Q: What is the target, and where is its site?

A: It is a carrier domain-containing protein from Paenibacillaceae. The site spans helix and loop, with hydrophobic residues beside acidic ones.

Q: The target sequence is: MARSEHVEGEVTLTIPQSALLEQLITKKLCEVFNRTVEVGSETDLRDEGLDSLKMIALIVSIEVEFDIQIDDDDLLIDNFSSIKKIAILLSGKYGEQ

The starting binder, a nanobody, is: EVQLVESGGGVVQPGGSLRLSCAASGFTINRHRAYWYRQAAGIERELIASINSESYIDYVDSVKGRFTISRDNSENTMYLQMNSLRAEDTGLYYCAALFRPLGKRGQLYWGQGTLVTVSS

Structure prediction before any mutation:
Amino acid sequence: MARSEHVEGEVTLTIPQSALLEQLITKKLCEVFNRTVEVGSETDLRDEGLDSLKMIALIVSIEVEFDIQIDDDDLLIDNFSSIKKIAILLSGKYGEQ
Amino acid sequence: EVQLVESGGGVVQPGGSLRLSCAASGFTINRHRAYWYRQAAGIERELIASINSESYIDYVDSVKGRFTISRDNSENTMYLQMNSLRAEDTGLYYCAALFRPLGKRGQLYWGQGTLVTVSS
Repeated sequence: MARSEHVEGEVTLTIPQSALLEQLITKKLCEVFNRTVEVGSETDLRDEGLDSLKMIALIVSIEVEFDIQIDDDDLLIDNFSSIKKIAILLSGKYGEQ
Repeated sequence: EVQLVESGGGVVQPGGSLRLSCAASGFTINRHRAYWYRQAAGIERELIASINSESYIDYVDSVKGRFTISRDNSENTMYLQMNSLRAEDTGLYYCAALFRPLGKRGQLYWGQGTLVTVSS
């Protein structure tokens, strides 16, 4: 499988396609929970132990990764209650910027 | 130029209190999301308290009711008041802030840490 190479001078910070983004979100969830989090993309993360502080830790990790700042108005636990919702938020509102 | 410096750590008996300080320079800490983390030996660094630019505050359950985060606008300093300390609170305490300097990538800036030891 051939991948496009980045050319210096055209480096762009981008949020990846949905499938790769969900893998990256899962990795960050494992780091935040300090355990393996192997759940479906629509599984309610609140049932897995996601609370407001863990959500904030995840958000910080995402903001550093993608060099973005998620608006305070988007920082609602419901927006982060599944891997799919997180991916949609990032690829939609923050992926077009 | 951006710096965070923690102070106030020490040795205290169970049930005691300590007040940690996080002095910021190079940016205004009250206008940014700021955090307290702790790290016990052999464990990864854990977020324990946060305060956002609108002063909304969150804590991990294990410290709720015992720890209080606050800020002093005139001193550009964030605080962590720690009461009813327990042996499991022993660890290195770090403050952190997410800040994007002009012309640079946003990143989480860390202090050097201040050690808290709770021993009987």

What are the comparisons based on?

A: Every structure and outcome here is computed rather than measured. Each design is compared with the parent, the best so far. Numbering is sequential along each chain, without an antibody scheme.

Q: What does p.Asp58Asn do in the binder's CDR2?

A: Asp58 hydrogen-bonds to target Ser52 and rests against Ile56. The design ranks about level with the parent, which stays. Its pose is too uncertain to describe the new contacts.

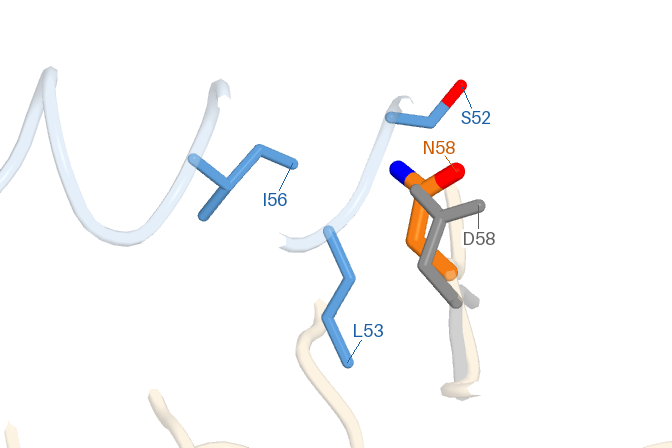
The change p.Asp58Asn near target Ser52, Leu53 and Ile56, with the old side chain gray, the new one orange and target residues blue. Dashes in these pictures mark polar contacts in a single prediction; the description keeps to bonds found in a majority of the models.

Q: And p.Leu98Ala, in CDR3?

A: Leu98 lies against target Glu63. With alanine, the design ranks lower. No reliable pose emerges, but a methyl group may be too small for this space.

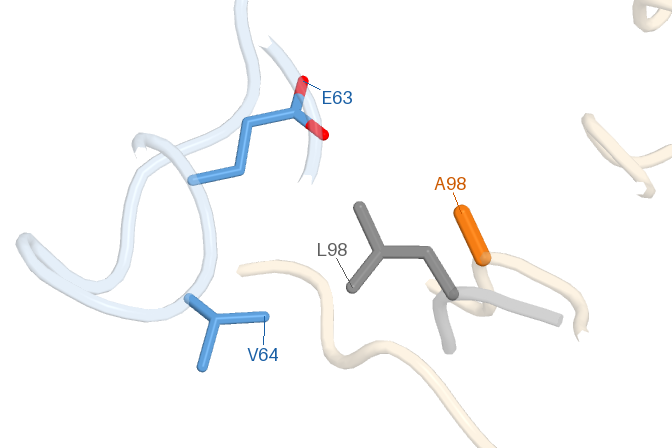
The change p.Leu98Ala near target Glu63 and Val64.

Q: What about p.Ser53Arg with p.Gly106Gln?

A: Ser53 in CDR2 hydrogen-bonds to target Asp72, and the backbone of Gly106 in CDR3 to target Asp67. The pair ranks higher and becomes the parent. Arg53 forms a salt bridge with Asp72. Gln106 keeps the backbone bond and adds hydrogen bonds to target Gln69 and the Ile68 backbone, although binder Arg100 loses its bond to the Asp67 backbone. Either the charge pairing or the added reach into the loop could account for the gain.

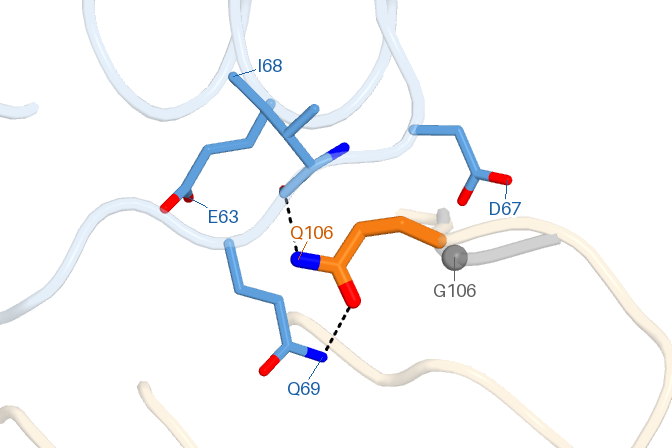
The change p.Gly106Gln near target Glu63, Asp67, Ile68 and Gln69.

Q: How does p.Asn52Leu fare?

A: Asn52 in CDR2 sits against target Asp72. Leucine ranks higher and is carried forward. It only grazes target Ile56, Asp72 and Leu75, and binder Gln106 loses hold of target Gln69. The contacts offer no clear explanation, though leucine may suit the partly hydrophobic surroundings.

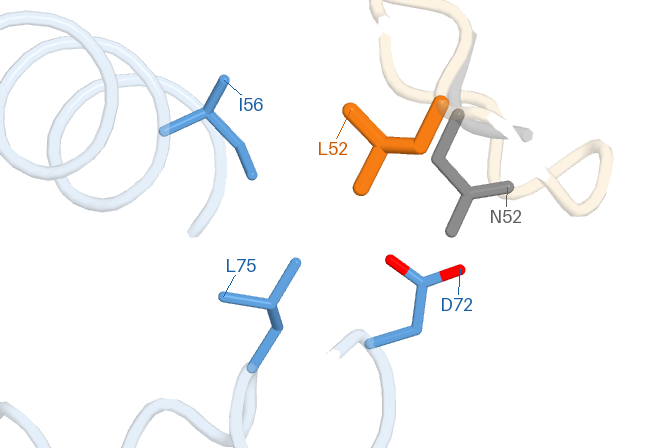
The change p.Asn52Leu near target Ile56, Asp72 and Leu75.

Q: What happens with p.Tyr59Ile and p.Arg105Asn?

A: Tyr59 in CDR2 brushes target Leu53. Arg105 in CDR3 lies against target Leu13 and Asp67 and hydrogen-bonds to the backbone of Val64 and Glu65. This design ranks far lower. Ile59 still brushes Leu53, while Asn105 retains only the Asp67 contact. Asparagine may be too short to reach that backbone, but the two changes are not separated.

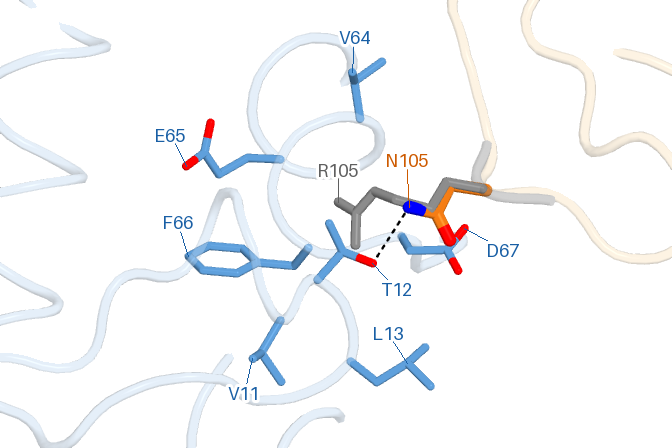
The change p.Arg105Asn near target Leu13, Val64, Glu65 and Asp67.

Q: What does p.Leu98Thr give?

A: It replaces the leucine that meets target Glu63. The result ranks higher and is the new parent. Thr98 lightly touches target Val60 and Glu63. Since alanine ranks below leucine, shrinking alone is an unlikely reason; threonine perhaps keeps enough bulk while offering a polar group beside the acid.

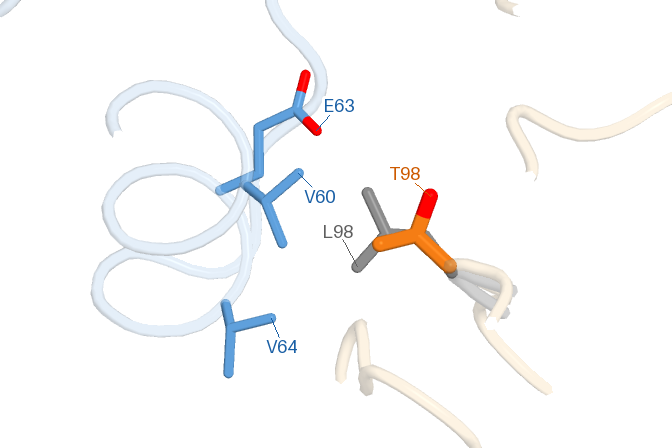
The change p.Leu98Thr near target Val60, Glu63 and Val64.

Q: And p.Thr98Asp together with p.Arg105Phe?

A: Thr98 has those light contacts, and Arg105 still bonds to the target backbone. The combination ranks far below the parent. Asp98 puts a negative charge near target Glu63. Phe105 meets target Val11 and Asp67 without hydrogen bonds, and binder Gln106 loses its bond to target Ile68. Repulsion and lost bonds probably both contribute.

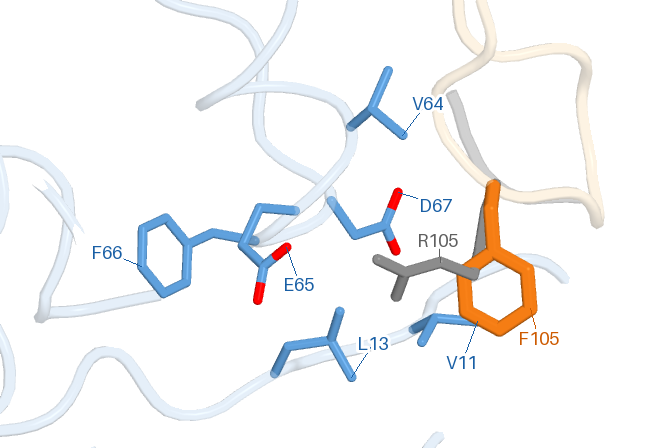
The change p.Arg105Phe near target Val11, Val64, Glu65 and Asp67.

Q: What about p.Arg53Gly with p.Ser55Thr, both in CDR2?

A: Arg53 pairs with target Asp72, whereas Ser55 has no lasting contact. The design ranks lower. Neither new residue holds the target, and binder Arg105 loses its bond to target Val64. The missing salt bridge is a plausible cause, though neither change is examined alone.

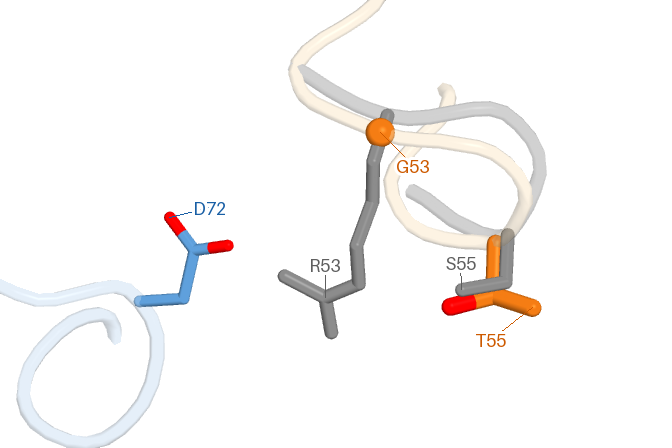
The changes p.Arg53Gly and p.Ser55Thr with target Asp72.

Q: How do p.Tyr59Lys and p.Thr98Pro do together?

A: Tyr59 skims target Leu53, and Thr98 skims target Val60 and Glu63. Their replacements rank lower. Neither makes a steady contact, and binder Arg53 trades its salt bridge with target Asp72 for a hydrogen bond to Gln69. Proline might distort the base of CDR3, but lysine may share the blame.

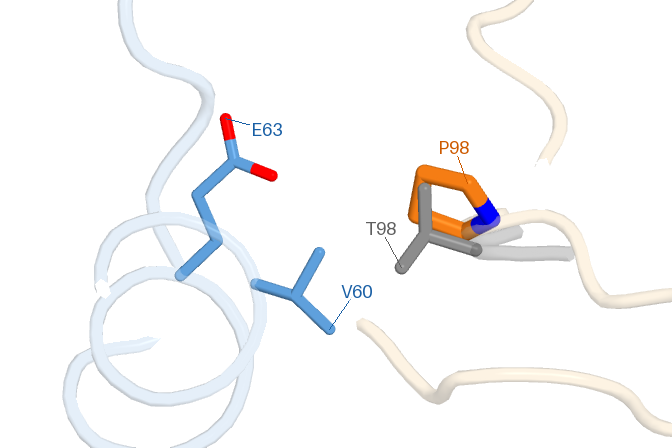
The change p.Thr98Pro near target Val60 and Glu63.

Q: What does p.Tyr35Arg do in CDR1?

A: Tyr35 covers target Ile56 and Val60. Arginine here ranks far lower. It keeps only the contact with target Val60, and the binder's own framework Val60 parts from target Leu53. This hydrophobic stretch of helix seems to suit a broad ring much better than a charged chain.

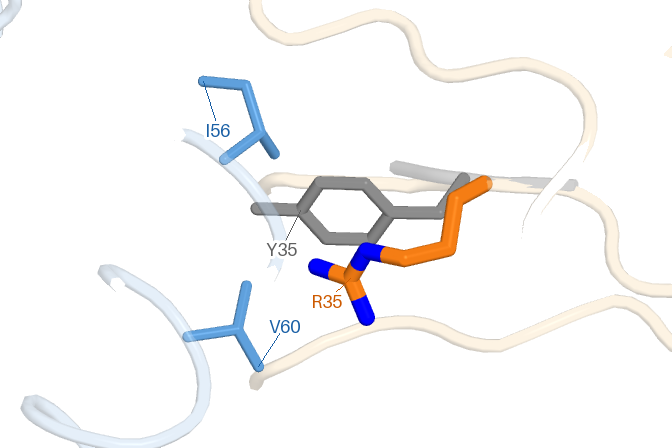
The change p.Tyr35Arg near target Ile56 and Val60.

Q: And p.Arg105Ala by itself?

A: Arg105 touches target Leu13 and Asp67 and bonds to the Val64 and Glu65 backbone. The alanine design ranks lower, with only Asp67 still in contact. This isolates a contribution from arginine, probably through its reach and hydrogen-bond donors.

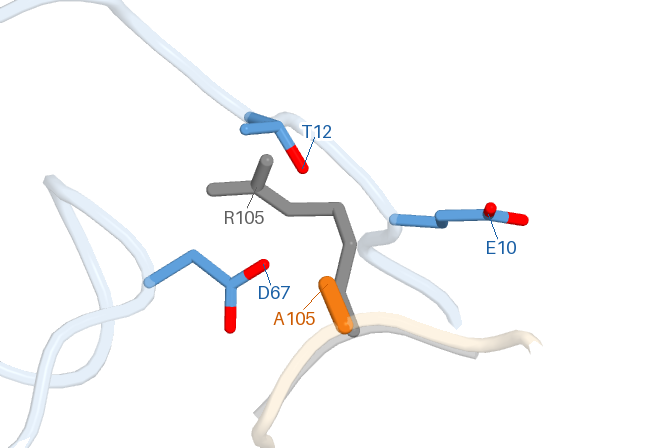
The change p.Arg105Ala near target Glu10, Thr12 and Asp67, with the old binder laid onto the new pose.

Q: What comes of p.Arg33Pro with p.Arg105Tyr?

A: Arg33 in CDR1 forms salt bridges with target Glu63 and Asp72, touches Gln69 and hydrogen-bonds to the Ile70 backbone; Arg105 has the contacts just described. Replacing both ranks far lower. Pro33 has no stable contact, and Tyr105 meets target Leu13 and Asp67 but lacks the backbone bonds. Removing two positive charges from an acidic surface is likely costly.

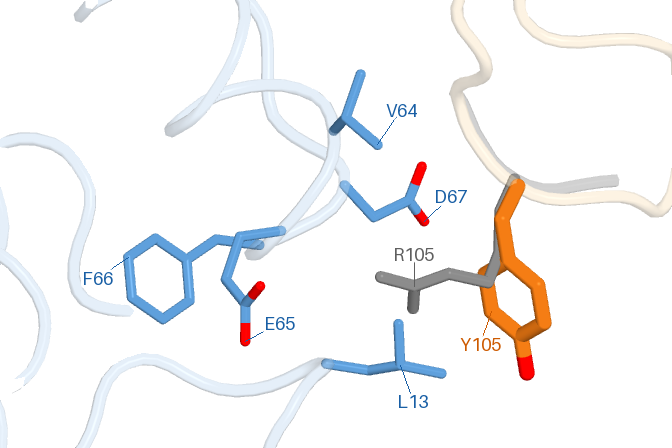
The change p.Arg105Tyr near target Leu13, Val64, Glu65 and Asp67.

Q: What about p.Tyr35Met and p.Tyr59Trp?

A: Tyr35 spans target Ile56 and Val60, while Tyr59 just reaches target Leu53. This pair ranks lower. Met35 contacts only target Val60, Trp59 leans on target Ser52, and binder Arg53 loses its salt bridge. Methionine, like arginine, misses Ile56, which may explain part of the drop.

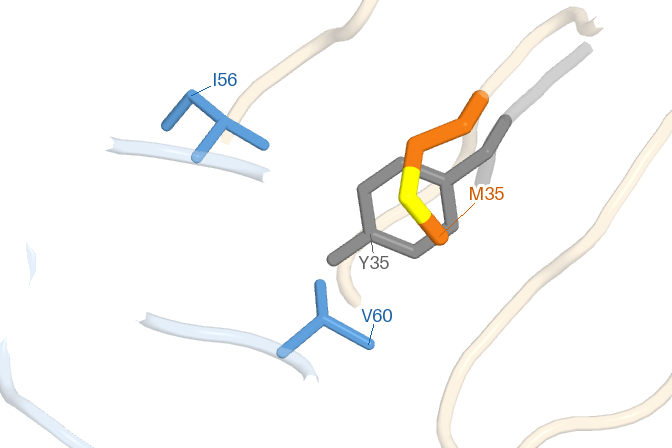
The change p.Tyr35Met near target Ile56 and Val60.

Q: How does p.Arg33Asn compare?

A: Arg33 links target Glu63, Asp72 and the Ile70 backbone. Asparagine ranks lower. It only brushes Glu63, and binder Glu54 now sits close to the like-charged Asp72. A short, neutral side chain apparently cannot replace a cation that spans both acids.

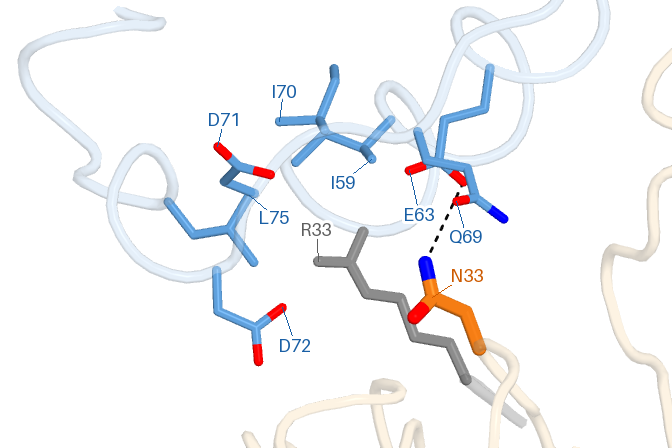
The change p.Arg33Asn near target Glu63, Gln69, Ile70 and Asp72.

Q: And p.Arg33Val combined with p.Tyr35Met?

A: Arg33 bridges those acids, and Tyr35 rests on target Ile56 and Val60. Against the parent, the design ranks far lower. Both new residues settle on target Val60. That hydrophobic contact seems a poor exchange for the salt bridges and the ring over Ile56.

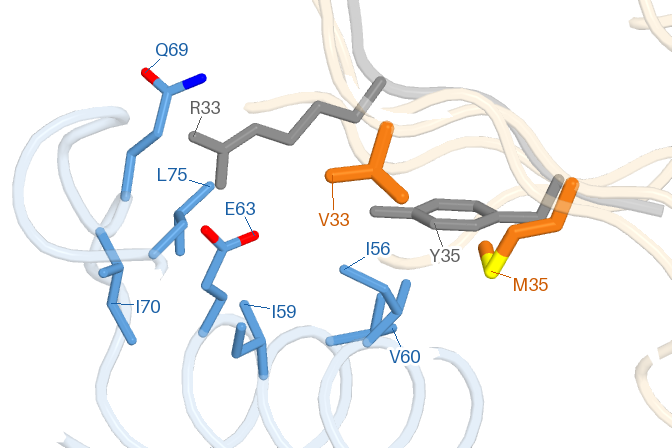
The changes p.Arg33Val and p.Tyr35Met near target Ile56, Val60, Glu63 and Ile70.

Q: What does p.Tyr56Phe do?

A: Tyr56 in CDR2 lies against target Leu75. The ranking is essentially unchanged, so the parent stays. Phe56 keeps that contact, suggesting that the hydroxyl adds little.

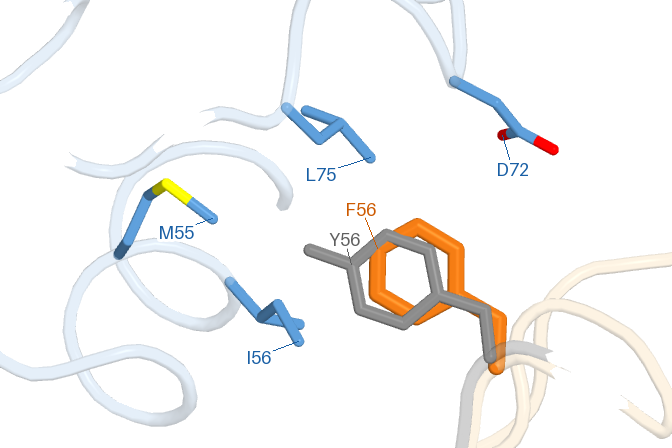
The change p.Tyr56Phe near target Met55, Ile56, Asp72 and Leu75.

Q: What about p.Tyr56Arg with p.Phe99Leu?

A: Tyr56 touches target Leu75, while Phe99 in CDR3 has no consistent target contact. The design ranks higher and takes over as parent. Arg56 hydrogen-bonds to target Ser52 and the Leu75 backbone, and Leu99 still makes no steady contact. The backbones of binder Arg53 and Glu54 gain bonds to target Asp72, though binder Gln106 loses its bond to target Ile68. The new CDR2 bonds may explain the gain, but Leu99 could help indirectly.

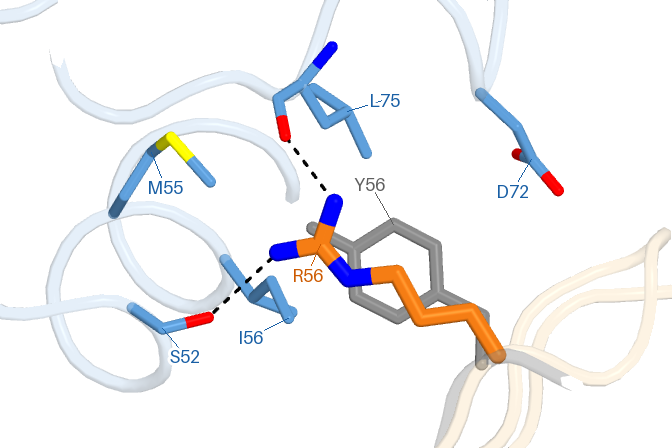
The change p.Tyr56Arg near target Ser52, Asp72 and Leu75.

Q: Which design is best overall?

A: The one carrying p.Asn52Leu, p.Ser53Arg, p.Tyr56Arg, p.Leu98Thr, p.Phe99Leu and p.Gly106Gln. It ranks far higher than the start, and its interface is predicted with confidence.

Its sequence is: EVQLVESGGGVVQPGGSLRLSCAASGFTINRHRAYWYRQAAGIERELIASILRESRIDYVDSVKGRFTISRDNSENTMYLQMNSLRAEDTGLYYCAATLRPLGKRQQLYWGQGTLVTVSS

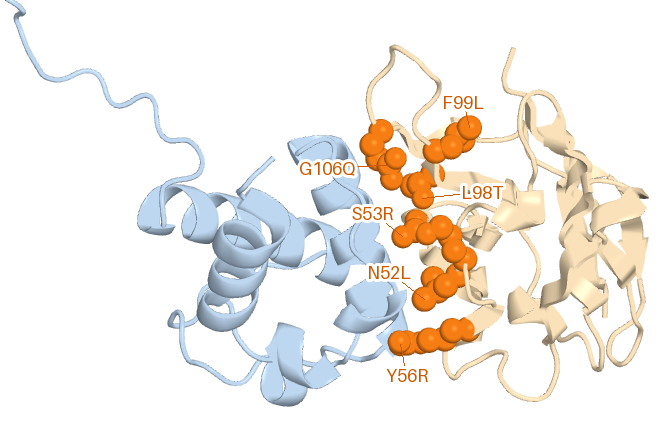
The final complex, with the target pale blue, the binder pale orange and side chains that differ from the start as orange spheres.

Q: What does this target want from a binder?

A: The predictions favor long, positive side chains facing the target's acids: Arg33 between Glu63 and Asp72, Arg53 at Asp72, and Arg100 and Arg105 at Asp67. Over the target's hydrophobic Leu53, Ile56 and Val60, they favor the ring of binder Tyr35, accompanied by the unchanged binder Leu47, Val60 and Leu108.

Elsewhere on the binder, leucine at 52 and threonine at 98 each help alone. Long hydrogen-bond donors at 56 and 106 also look useful, though they, like Arg53, arrive in paired changes.

The predictions argue against replacing binder Arg33 or Arg105 with neutral residues, putting arginine at 35, or trimming 98 to alanine. Paired changes also caution against aspartate or proline at 98, beside target Glu63.